# Reshaping a nanobody against a Halorubraceae integrase

The nanobody covered a mostly helical surface on a site-specific integrase from Halorubraceae, possibly a single domain of the protein. One helical stretch offered a row of glutamates, and another carried several arginines around an exposed glycine. All structures and binding outcomes here were predicted by computer, and none was measured.

Target sequence: MELEPIDPETALELYIAEKEMELSKSTLRSHRSRLGHFIRWCDERDITNLNELTGRKLQEFRLWRRNDGDLCKVSVKTQIDTLRVFIRWLGPSTL

Starting nanobody: QVQLVETGGGLVQAGGSLRLSCAASGRTFSLLGYAWFRQAPGTEREFVALITRRGRTYYADSVKGRFVISRDNDKNMAYLQMNSLKSEDTAIYYCGASDVPFPVLNLTPDEVDYWGQGTQVTVSS

Here is the predicted structure of the unmutated complex.
Amino acid sequence: MELEPIDPETALELYIAEKEMELSKSTLRSHRSRLGHFIRWCDERDITNLNELTGRKLQEFRLWRRNDGDLCKVSVKTQIDTLRVFIRWLGPSTL
Amino acid sequence: QVQLVETGGGLVQAGGSLRLSCAASGRTFSLLGYAWFRQAPGTEREFVALITRRGRTYYADSVKGRFVISRDNDKNMAYLQMNSLKSEDTAIYYCGASDVPFPVLNLTPDEVDYWGQGTQVTVSS
């Protein structure tokens, strides 16, 4: 049986609600901003279920985000690190 | 940058309906949410409704069941359908938008990146 679908936007809402007890307001806004770019990318790629994510798709996002924002190597790493925190929070079936 | 322009305000009798529109222009492809706020004289701007990029909606308790927020991403528009209007709904209504996903539980004005100039709604008895 495949895992139940989870919509990227819904997952982000749940993540933020849980993290409000752990993180400062400014840190949460930074995470919301970085993950917002990921939501935008999911929308452009018609990714409606986070179980569709693969290591290859995550590499595609990394390249897209670098070009989309003209980001330096450190800024791209920050984007990906935040995304990995979010994906690990989703559970054992994530990348 | 994004500019927002509200239209559709006016005078309406209690129990009536009114539809507000918010037209976004500029760098609109990056917008992740729209919201409506309102402000009555002598009060702070209060949250009315928000809609996310994918269309999930959230409402203040005072308007739930009476107001409907919607958006048209192709036209870069957001709307607020206001039904069963009460005198307490009299206010200047502001459209807001953001490049950052809204915190859906406690959206405050400081989380809104772009504001319109507002449109007056007056509900008469």

Numbering is sequential along each chain, not by an antibody scheme. At the start, the binder's CDR1 loop lay over target G36, CDR2 faced the target's acidic D7, E9, E13 and D43, and CDR3 spanned from target E13 to the basic K25, R29 and R32. Each step made substitutions in the template, the best binder up to that point.

## Step 1: F102Y and L105I

The CDR3 substitutions F102Y and L105I came out far behind in the prediction. Binder F102 had only grazed target R32, and L105 target A17. The variant could not be placed reliably, and such light contacts do not explain so large a loss.

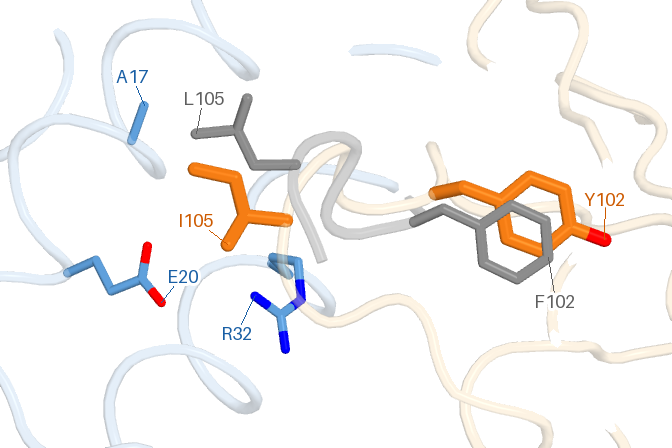
L105I and F102Y with target A17, E20 and R32, showing old side chains in gray, new ones in orange and target residues in blue. The close-ups each come from a single predicted structure, whose polar contacts are dashed; the description keeps to bonds found in a majority of the models.

## Step 2: L32I, T52R and R54S

With L32I in CDR1 and T52R and R54S in CDR2, the prediction fell far behind the template and gave no dependable pose. Binder L32 had rested on target G36, T52 had hydrogen-bonded to target E9, and R54 had paired with target D7 and D43. Arginine may have been too long for position 52, despite its suitable charge.

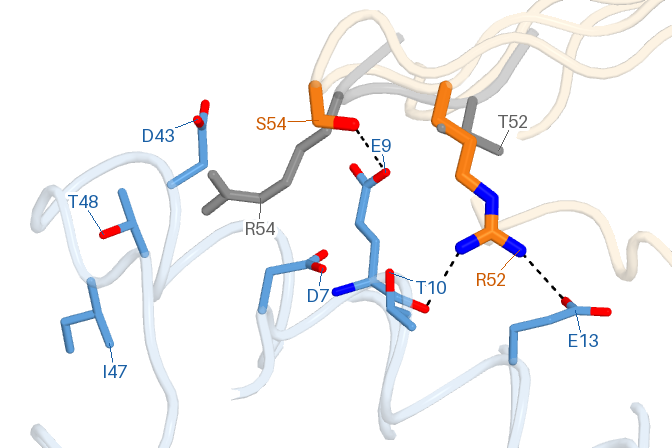
R54S and T52R with target D7, E9, E13 and D43.

## Step 3: F102Y and P103A

Pairing F102Y with P103A in CDR3 left the design far behind, its modelled position uncertain. Binder P103 had packed against target R32, beside the lightly touching F102. Losing proline's ring may have loosened the loop, though F102Y, shared with step 1, could equally have been responsible.

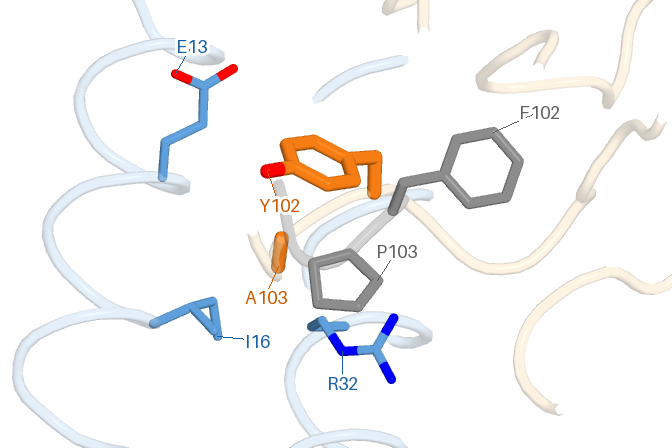
P103A and F102Y overlaid on the template's pose, with target E13, I16 and R32.

## Step 4: R54S and N106S

R54S in CDR2 and N106S in CDR3 came out ahead in the prediction, and both entered the template. Binder position 54 gave up its salt bridges to target D7 and D43 and its hydrogen bond to the target's I47 backbone. The serine kept the backbone hydrogen bond to target E9 and added one from its hydroxyl. Binder S106 brushed target E20, where asparagine had made no lasting contact. A short donor may suit target E9, although neither substitution was tested alone.

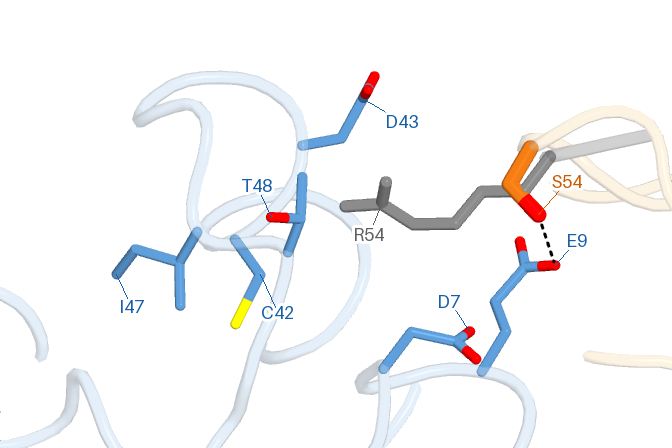
R54S with target D7, E9, D43 and I47.

## Step 5: Y58F, V100Y and D113H

Y58F in CDR2, with V100Y and D113H in CDR3, finished far behind the new template, without a trustworthy predicted complex. Y58F removed the hydroxyl that had bonded to target E13, and D113H the acid paired with target R29. V100Y probably crowded the spot where valine had fitted against target R29, R32 and S33.

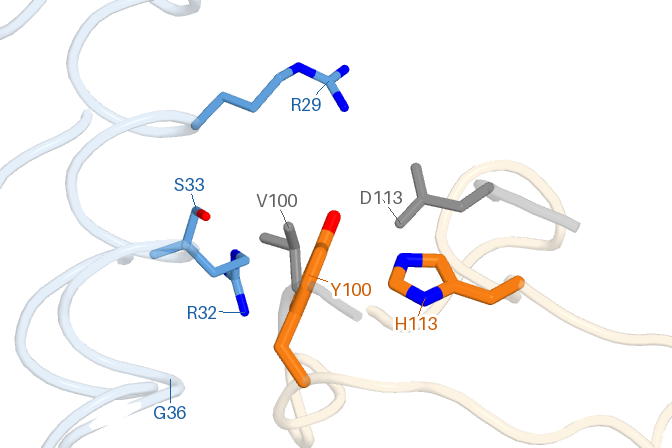
V100Y and D113H with target R29, R32 and S33.

## Step 6: P101K

On its own, P101K in CDR3 put the design far behind in the prediction. The proline had nestled among target L12, R32 and G36, with a backbone hydrogen bond to that arginine. Lysine yielded no convincing pose, plausibly because it replaced a compact ring with a flexible positive chain beside another positive charge.

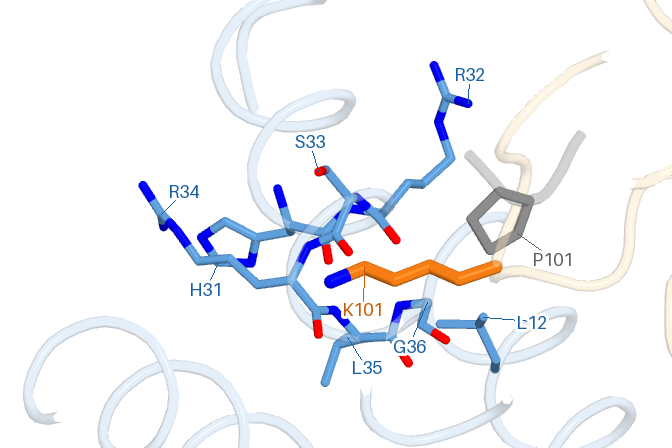
P101K overlaid on the template's pose, with target L12, R32 and G36.

## Step 7: T52K and S54E

The CDR2 pair T52K and S54E came out far behind, and its placement was unresolved. Both original hydroxyls had hydrogen-bonded to target E9. Glutamate would be expected to repel that acid, while lysine, like arginine earlier, may have been too large for binder position 52.

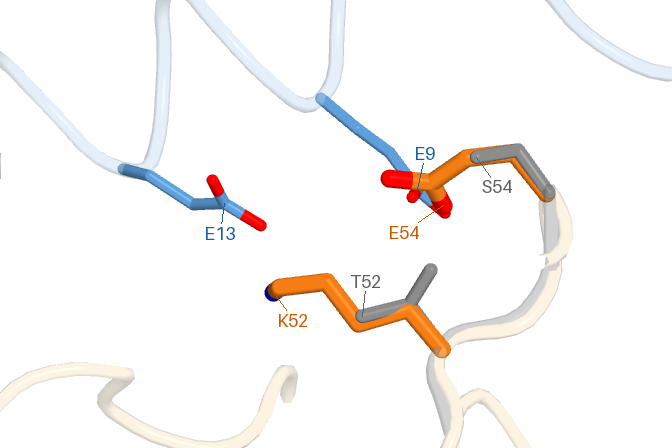
S54E and T52K overlaid on the template's pose, with target E9 and E13.

## Step 8: Y58T and E111N

The prediction placed Y58T in CDR2 with E111N in CDR3 far behind, offering no reliable complex. Threonine was probably too short to reach target E13 as tyrosine had. Asparagine lacked the charge with which binder E111 had engaged the basic patch around target R32.

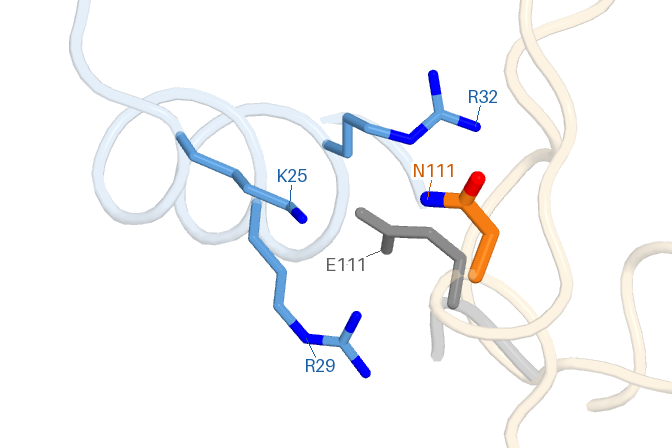
E111N with target K25, R29 and R32.

## Step 9: L32F and S106T

L32F in CDR1 and S106T in CDR3 moved the design ahead in the prediction and were carried forward. Leucine had covered target G36, whereas phenylalanine also reached target I39. A glycine leaves a flat opening on a helix, which may suit an aromatic ring. Binder T106 turned a glancing contact with target E20 into a backbone hydrogen bond, so either substitution could have contributed.

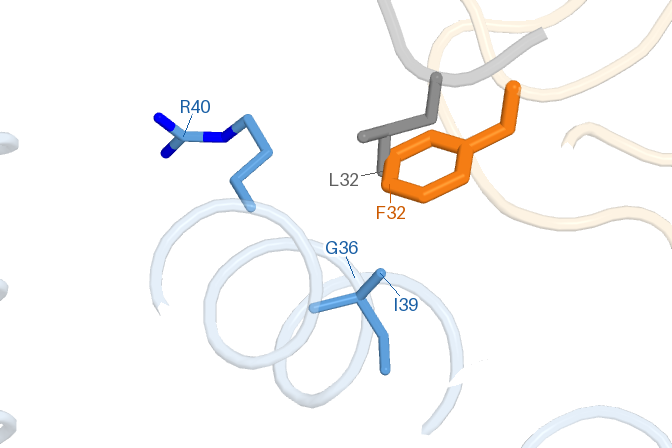
L32F with target G36, I39 and R40.

## Step 10: F29S

F29S in CDR1 came out ahead in predicted binding and joined the template. Neither side chain touched the target steadily, so direct contacts do not explain the gain. Elsewhere, binder T52 and S54 gained hydrogen bonds to target E9, as did T106 to target E20. Binder S54 lost its packing against target E9, and V104 its contacts with target A17 and E20. The loops may have settled differently.

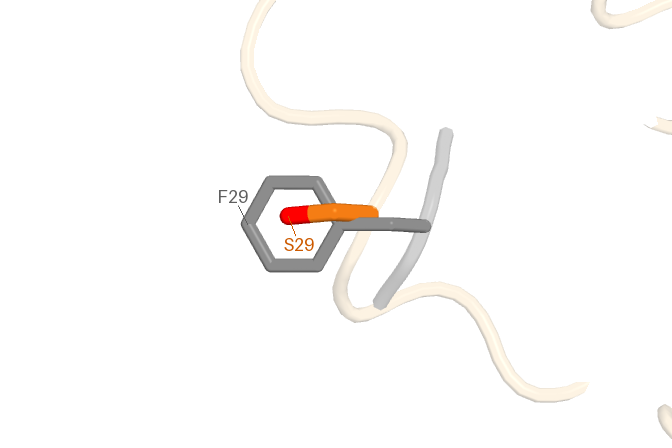
F29S, with no target residue near enough to be drawn.

## Step 11: R56F, F102V and T106V

R56F in CDR2, combined with F102V and T106V in CDR3, fell far behind, and no firm pose emerged. The substitutions removed binder R56's charge, which had paired with target E13, and T106's hydroxyl, which had bonded to target E20. Binder F102 had merely skimmed target I16 and R32. Nonpolar groups were probably poor partners for those glutamates.

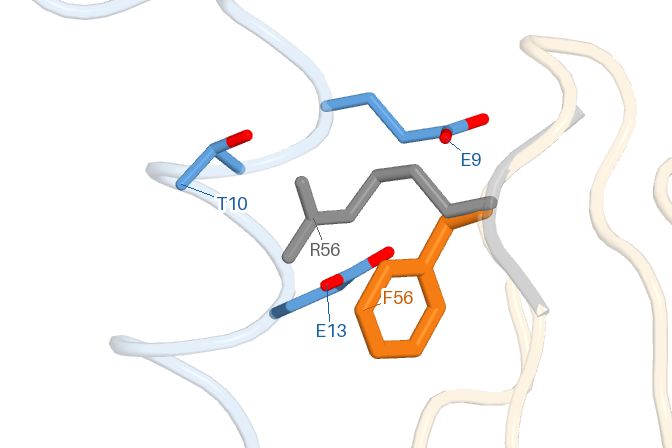
R56F overlaid on the template's pose, with target E9, T10 and E13.

## Step 12: R53Q, V100P and V104Y

A variant with R53Q in CDR2 and V100P and V104Y in CDR3 trailed far behind in the prediction, with no settled placement. Glutamine could not preserve the salt bridge to target D43. Proline may have distorted the loop over target R29, R32 and S33, and tyrosine may have overfilled valine's place against target E13.

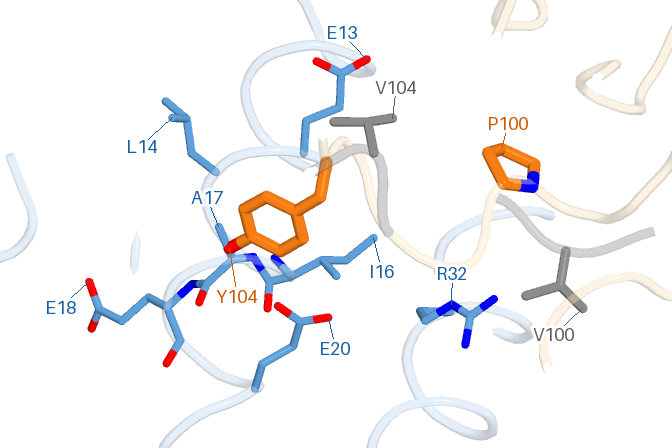
V100P and V104Y overlaid on the template's pose, with target E13, A17, E20 and R32.

## Step 13: F32Q, P103Q and V104S

F32Q in CDR1, with P103Q and V104S in CDR3, came out far behind. Binder F32 had lain across target G36, I39 and R40, P103 against target R32, and V104 against target E13. Making them all polar probably cost packing, but the modelled complex was too uncertain to show it.

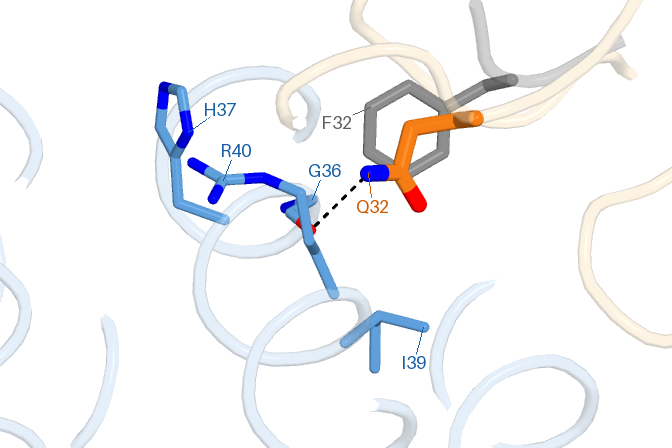
F32Q with target G36, I39 and R40.

## Step 14: R53N and D110A

R53N in CDR2 and D110A in CDR3 sent the prediction far behind the template. Binder position 53 lost its salt bridge to target D43 and its backbone bond to target E9, while position 110 lost its pairing with target K25. Binder F32 also slipped off target I39 and R40. Gains elsewhere, including links from binder R56 to target D7 and T10, evidently did not compensate.

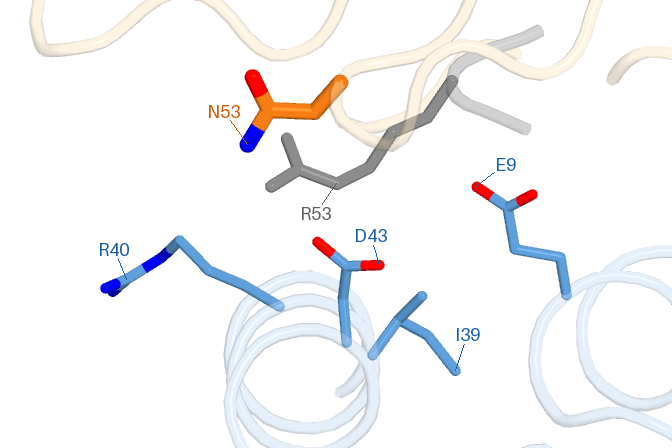
R53N with target E9, I39, R40 and D43.

## Step 15: S54N and L105F

S54N in CDR2 and L105F in CDR3 came out about level in the prediction, so the template stood. Binder N54 kept the backbone bond to target E9 but turned its side-chain hydrogen bond to target D7. Binder F105 sat more fully on target A17 than leucine had, while T52 lost its bond to target E9. Gains and losses may have cancelled.

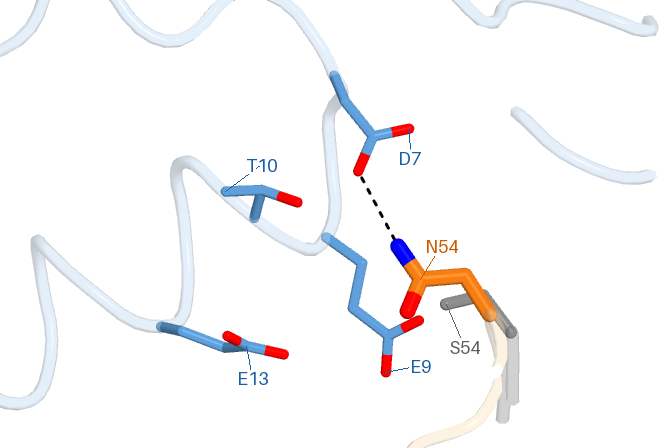
S54N with target D7, E9 and T10.

## Step 16: P103Q and D113Y

With P103Q and D113Y in CDR3, the design came out behind in the prediction. Binder Q103 kept proline's contact with target R32, hydrogen-bonded to it and reached target E20 and L28. However, Y113 only grazed target R29, where aspartate had formed a salt bridge, and binder T52 and S54 lost hydrogen bonds to target E9. The added contacts apparently mattered less than those surrendered.

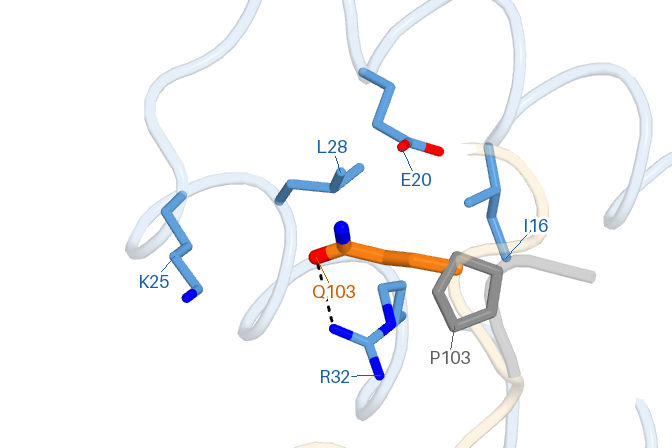
P103Q with target E20, L28 and R32.

## Step 17: F32T and T52L

F32T in CDR1 and T52L in CDR2 landed far behind in predicted binding. Binder T32 left the target's G36, I39 and R40 patch and just brushed target E9. Binder L52 leaned on target E13 instead of bonding to target E9, and S54 lost a hydrogen bond there too. Threonine was probably too small to replace the ring, and leucine may have displaced CDR2.

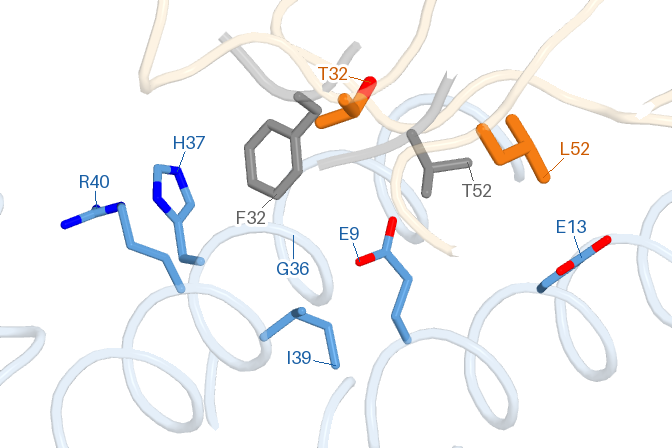
F32T and T52L with target E9, E13, G36, I39 and R40.

## Step 18: S30Y, T52V and E111S

S30Y in CDR1, T52V in CDR2 and E111S in CDR3 came out ahead in the prediction and were kept. Binder Y30 lay against target R40, which F32 released, whereas serine had made no steady contact. Binder V52, close to threonine in shape, traded a hydrogen bond for packing against target E9. Binder R56 added salt bridges to target D7 and E9 and a hydrogen bond to target T10. Together these may have outweighed the salt bridge to target R32 lost with E111S, but no substitution can be credited separately.

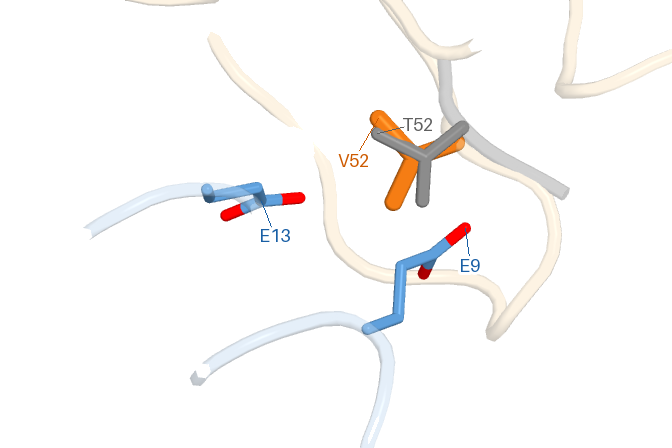
T52V with target E9 and E13.

## The substitutions carried forward

The design from step 18 was the best overall, far ahead of the start in predicted binding and with a confidently modelled interface. It carried F29S, S30Y, L32F, T52V, R54S, N106T and E111S.

Final nanobody: QVQLVETGGGLVQAGGSLRLSCAASGRTSYLFGYAWFRQAPGTEREFVALIVRSGRTYYADSVKGRFVISRDNDKNMAYLQMNSLKSEDTAIYYCGASDVPFPVLTLTPDSVDYWGQGTQVTVSS

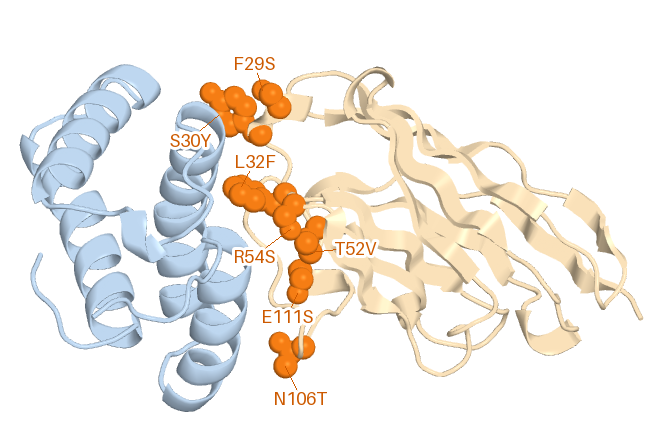
The whole final complex, with the target in pale blue, the binder in pale orange and side chains that differ from the start as orange spheres.

## What this target wants from a binder

Against the target's acidic D7, E9, E13 and D43, the predictions favored a CDR2 with arginines at 53 and 56, tyrosine at 58, a small neutral donor at 54 and a compact, beta-branched residue at 52. In CDR1 they favored aromatic rings, at 32 over target G36 and I39 and at 30 against target R40. Serine at binder 29, away from the interface, was the only gain isolated by a single substitution.

In CDR3, the predictions favored compact nonpolar residues: V100, P101 and P103 around target R32, and V104 against target E13. A hydroxyl at binder 106 met target E20, and an acid at 113 met target R29, while the acid at 111 could be spared in the final combination.

The clearest substitution to avoid was lysine at binder 101. The predictions also disfavored longer side chains at 52, polar ones at 32, an acid at 54, replacement of F102, and loss of the polar partners at 53, 56, 58 and 113. Those warnings are less certain because each came from substitutions made together.